# Nanobody variants against a plasmid stabilization protein

The target is a plasmid stabilization protein from the Terrabacteria group.

Target sequence: MNSYEIIVTPDAEADLYEIKNYIAKTLLVSDVALNYIRVIRNEMEKLSYMADSIAPVAREPWHSRGVRKISAKNFYIYYRPDEVSGRVYVLNVIYAKRDQLKVLNKMNLYD

Starting nanobody (VHH): EVQLVESGGGLVQAGGSLRLSCAASGFTFVIYDMGWYRQAPGKQRVVVASINDFDSTNYPDSVKGRFTISRDNAKNTVYLQMNSLKPEDTAVYYCAKEGWFKGSERHWGQGTQVTVSS

Predicted structure:
């Protein structure tokens, strides 16, 4: 399968809302906030054709369960491709400086 | 489930005004672009107003200066204020949730009829 339908999960949508609010409060400039969201969107969109090309995260059990991540500016986009359904699930969008193990431990994998 | 429920349509005299509302549920309203479209009999559905998640708006020349889209993120509601209405504005008006990615599926409401009489 050469392409995936991208599913933005409710958890990822909530993360995007928090990111929008944080950037808006911090920068007070809507054009800059829109640019961050556009970069995140553009990187997610690549998952339709590159979701298989990145190895799963190294730590178990997420490695075995197929959890992967890519970077978008200062954020990680966590995702899980499902080859059987032809879908890639965007699980969370997380500021890269957060404790990633804590994020992973709370992550809903939608599997 | 994404739900978009339009209201506020009706019959109005040329030169009059009308305000449409669209109540949205089933998605994280504040992060999505929203739009108003219309479809006249025998014609394709076309955009008449768009608003992004940072309240930047866009309009085709045919309605610019007469139509105003706005959103209330606290009420998950999108509005279309239509002023100086003309008979050629007669159409079914649809609220739309735009897809997160370019080219991804747009979701539609059921539509509300606007009829502008001479």

Numbering is sequential along each chain, with no antibody scheme. The site on the target combines helical residues, including E13, L16, Y17, K20, L34, I37, R41, M44 and E45, with strand residues E5, I6 and V8. Nothing here is measured: structures and effects on binding are all computed.

Every edit is to the binder. Each candidate is built on and compared with the current lead, initially the starting design.

## CDR3 against the helices

Note on W100V: it is predicted to weaken affinity. Binder W100 lies against target L16, I37 and R41, and its backbone hydrogen-bonds to R41. The valine variant cannot be placed reliably, so its contacts are unknown. A small side chain probably cannot cover the surface that the indole spans. W100 stays.

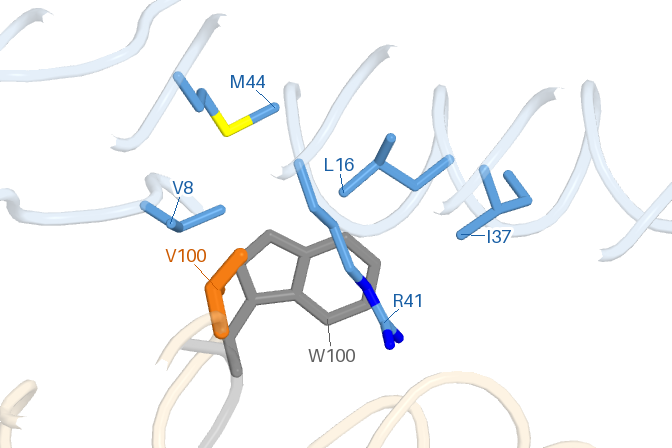
W100V, with the old side chain in gray, the new one in orange, and target V8, L16, I37, R41 and M44 in blue. The close-ups each come from a single predicted structure, whose polar contacts are dashed; the description keeps to bonds found in a majority of the models.

## CDR1 beside target Y17 and K20

Computed for V30G: much tighter binding. Binder V30 rests on target Y17 and makes a backbone hydrogen bond to K20, and glycine keeps only that bond. No new contact explains the gain. One inference is that valine, which branches right beside the backbone, crowds or strains the loop. This candidate becomes the current lead.

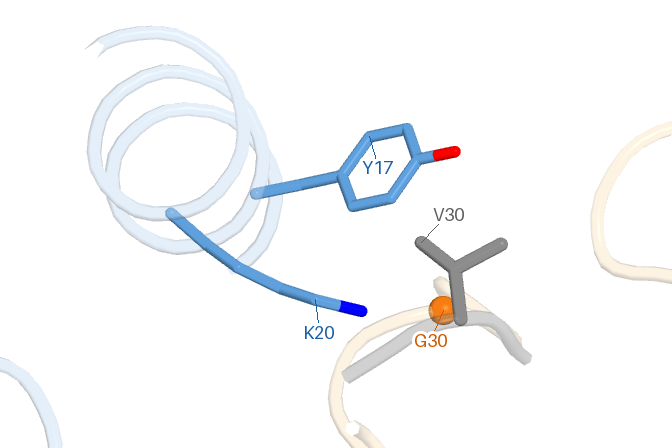
V30G beside target Y17 and K20.

Should the binder carry G30Y, its affinity is expected to fall. Tyrosine keeps the backbone bond and adds packing against target Y17 and K20. Elsewhere, binder D53 gains a salt bridge to target R41 and binder K102 a backbone bond to E45, but W100 loses its contact with target I37 and its bond to R41. The ring may shift the binder at the tryptophan's expense. G30 stays.

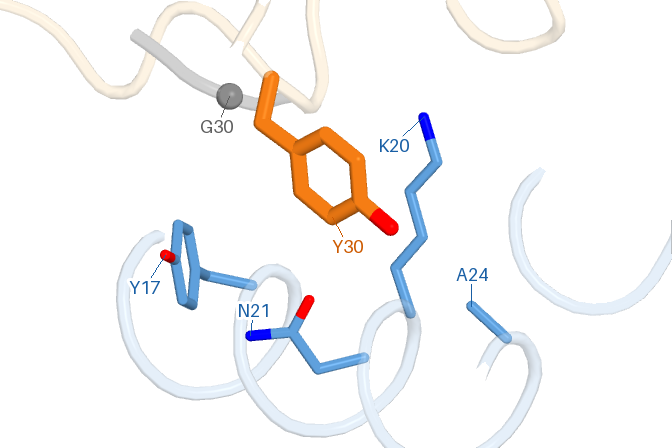
G30Y with target Y17, K20, N21 and A24.

## CDR3 between strand and helix

The F101V edit boosts predicted affinity. Binder F101 touches target I6 and V8 on the strand and R41, M44 and E45 on the helix, and valine retains all but V8. Binder W100 now also reaches target I40 and M44, while K102 gains a backbone hydrogen bond to target E45. The smaller hydrophobe seems to let the loop settle closer. The current lead is now V30G/F101V.

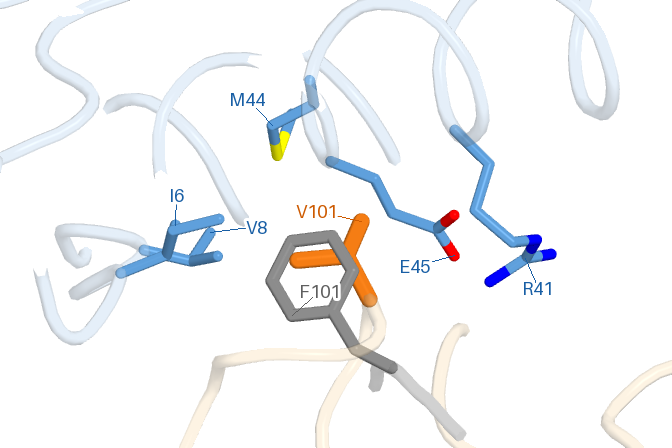
F101V among target I6, V8, R41, M44 and E45.

With V101M, modelled binding goes down. Methionine touches the same target residues as valine, but its neighbours suffer. Binder W100 leaves target I40, K102 stops packing against target E45, and G103 loses its main-chain hydrogen bond with target I6. The longer side chain plausibly props the loop away, and valine is retained.

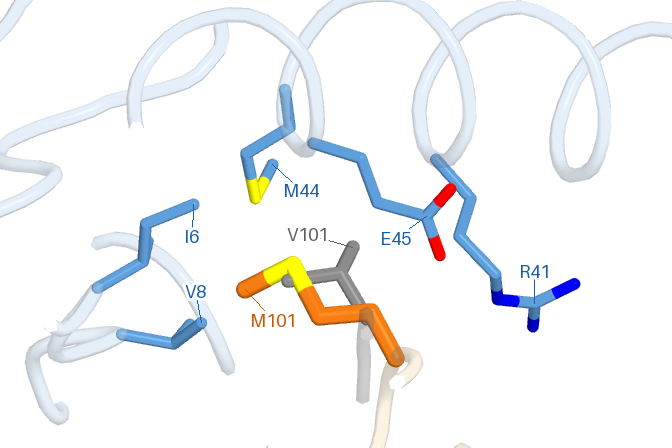
V101M among target I6, V8, R41, M44 and E45.

Note on V101S: it weakens predicted affinity. Serine keeps contact with target E45 but gives up I6, R41 and M44. Smallness alone is apparently not enough, since this spot also seems to need nonpolar surface against the target's isoleucine and methionine. V101 stays.

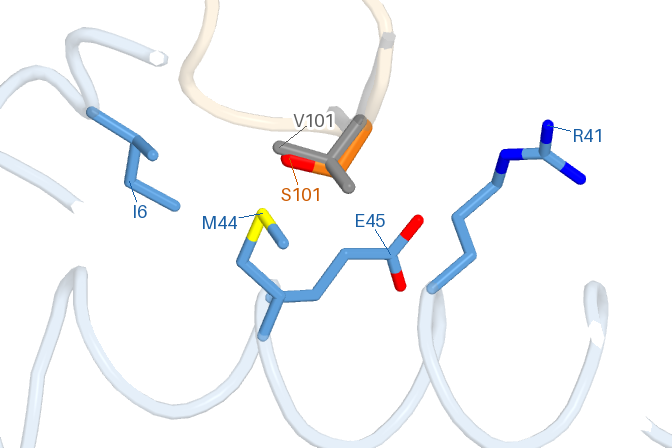
V101S with target I6, R41, M44 and E45.

## CDR3 along the strand and target E45

Computed for S104M: essentially unaltered binding. Binder S104 touches target I6 and hydrogen-bonds to its backbone. Methionine forfeits the bond and lies against both I6 and V8, perhaps an even trade of polar for nonpolar contact. The edit is not carried forward.

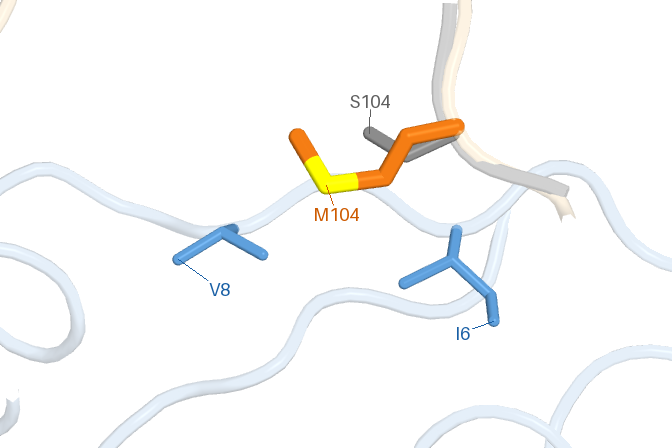
S104M beside target I6 and V8.

Should the binder carry K102V, its affinity is expected to hold about steady. Both residues lean on target E45 and hydrogen-bond to it through their backbone. This suggests that the lysine's charge adds little, despite the acid nearby. The current lead keeps K102.

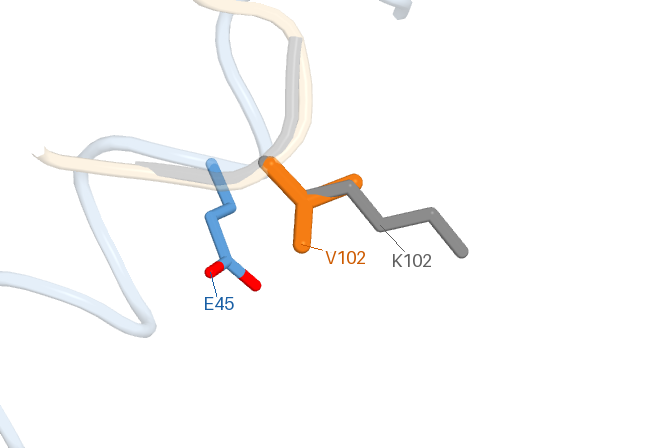
K102V beside target E45.

The E105N edit raises predicted affinity. Binder E105 holds a negative charge close to target E5, whereas neutral asparagine hydrogen-bonds to E5 and packs against it. Replacing repulsion with a hydrogen-bond donor is the likely benefit, though the two effects are not separated here. The current lead becomes V30G/F101V/E105N.

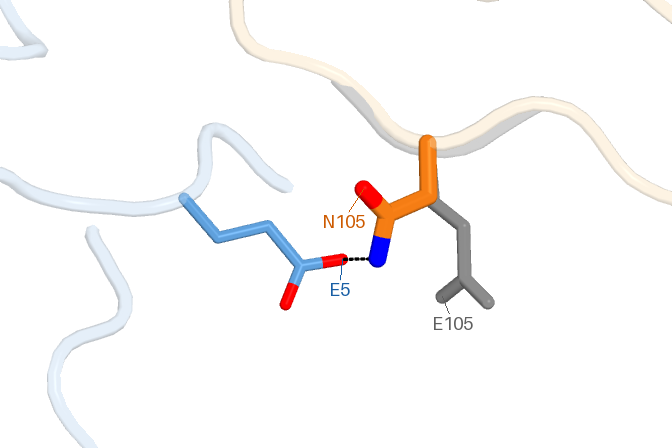
E105N beside target E5.

## Binder positions 30 and 101

With G30N, modelled binding stays roughly put. Asparagine preserves the backbone bond to target K20 and adds both packing and a hydrogen bond with Y17. A side chain is evidently tolerated here, but its contacts may only repay the loss of glycine's backbone freedom. G30 remains.

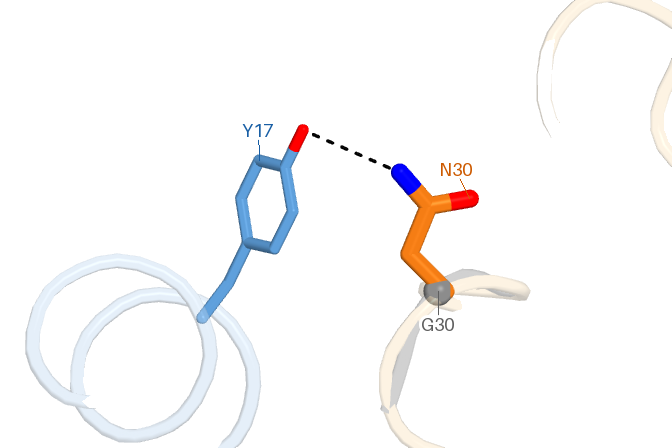
G30N beside target Y17.

Note on V101Y: it sharply weakens predicted affinity. Tyrosine touches target I6 and E45 but loses valine's contacts with R41 and M44. Binder K102 comes away from target E45, and the salt bridge from binder D53 moves from target K20 to R41. The large, hydroxyl-tipped ring probably fits poorly and displaces the loop. The edit is dropped.

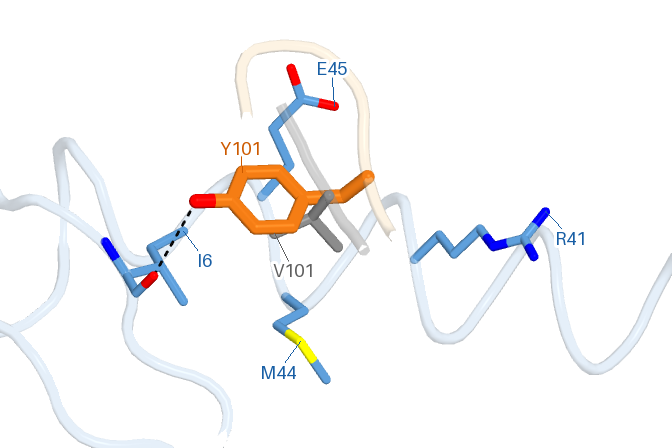
V101Y with target I6, R41, M44 and E45.

Computed for V101L: much weaker binding. Leucine picks up target V8 and loses R41. As with methionine, binder W100 loses target I40, K102 its packing against target E45, and G103 its main-chain bond to target I6. One extra carbon, with the branch further out, appears enough to unseat the loop. The contacts do not clearly explain why leucine costs more than methionine. V101 stays.

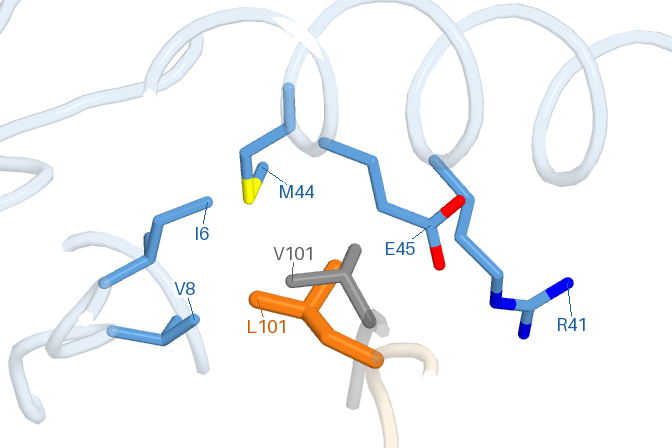
V101L among target I6, V8, R41, M44 and E45.

Should the binder carry G30E, its predicted affinity barely moves. Glutamate adds contact with target Y17 and keeps the backbone bond to K20. Like asparagine, it has neither valine's early branch nor tyrosine's bulky ring, which may be why it is accommodated. The current lead is unchanged.

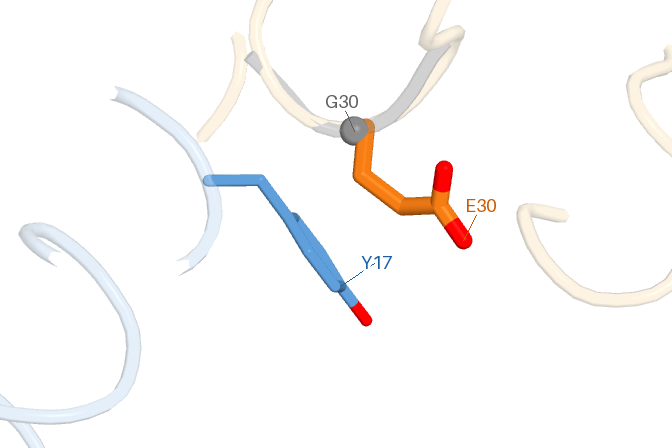
G30E beside target Y17.

## Around target E13 and I6

The F27N edit compromises predicted affinity. Binder F27, in CDR1, only grazes target E13, and asparagine merely brushes P10 and E13. Further off, binder T28 loses its backbone bond to target E13, binder K97 gains a salt bridge to E13, and D53 swaps its salt bridge from target K20 to R41. Phenylalanine may therefore matter by supporting the shape of CDR1, and it is kept.

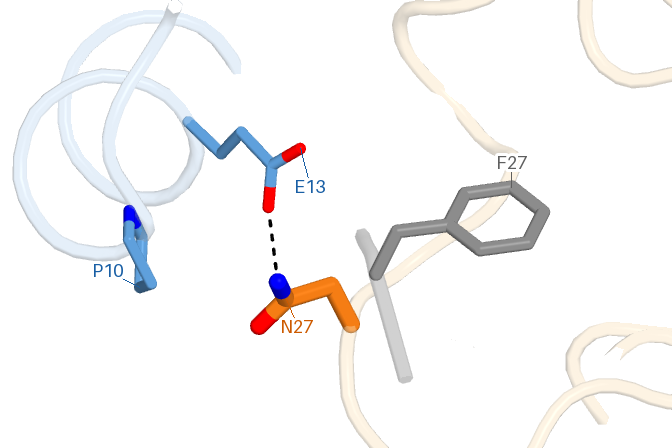
F27N near target P10 and E13.

With S104D, computed binding stays about where it is. In CDR3, serine's hydrogen bond to the backbone of target I6 gives way to glancing contact with I6 and V8, and binder K102 loses its backbone bond to target E45. The contacts do not explain why these losses cost so little. S104 remains.

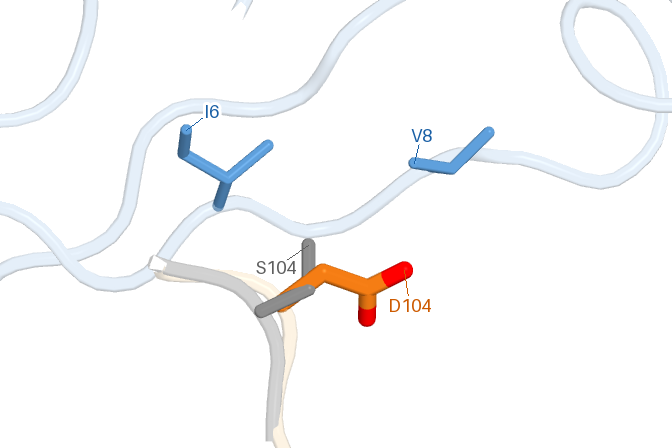
S104D near target I6 and V8.

Note on T28S: it leaves predicted affinity about as is. Serine in this CDR1 position keeps the backbone bond and packing with target E13, but loses threonine's side-chain bond to E13 and its contact with Y17. Those extra interactions seem to contribute little. The edit is not adopted.

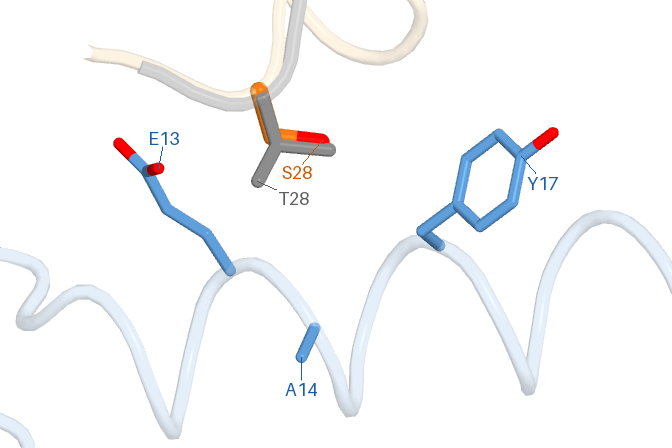
T28S with target E13, A14 and Y17.

## The whole interface

The best design overall is V30G/F101V/E105N. It is predicted to bind far better than the start, and its interface is modelled with confidence.

Final sequence: EVQLVESGGGLVQAGGSLRLSCAASGFTFGIYDMGWYRQAPGKQRVVVASINDFDSTNYPDSVKGRFTISRDNAKNTVYLQMNSLKPEDTAVYYCAKEGWVKGSNRHWGQGTQVTVSS

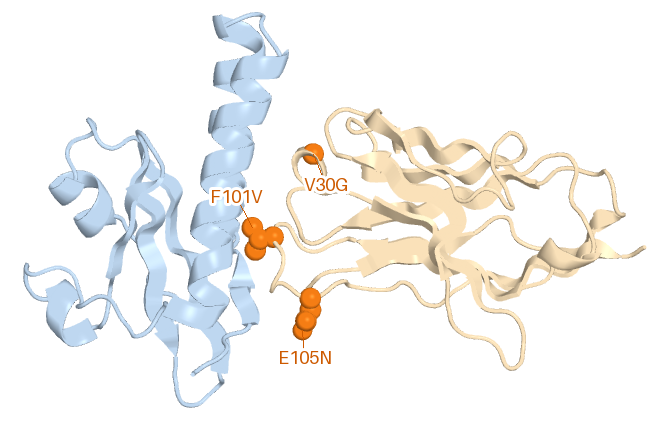
The final complex, with the target in pale blue, the binder in pale orange and the side chains that differ from the start as orange spheres.

## What this target wants from a binder

The predictions favor a hydrophobic centre in CDR3, with W100 spread across target L16, I37, I40, R41 and M44, and a compact V101 between target I6 and the helix. Valine outranks F, M and S at 101, and Y and L by a wide margin. Beside it, the backbones of binder K102 and G103 bond to target E45 and I6. At binder 105, a neutral hydrogen-bond donor suits target E5.

In CDR1, the predictions favor keeping F27 and placing glycine at 30, where N and E do about as well. Binder I31 and Y32 cover the patch around target E13, and CDR2 residues D53 and F54 engage target K20, though none of these binder residues is varied. Binder positions 28, 102 and 104 tolerate the substitutions tried.

For predicted affinity, the things to avoid in the binder are shrinking W100 to valine, a larger or polar residue at 101, valine or tyrosine at 30, asparagine at 27, and a negative charge facing target E5.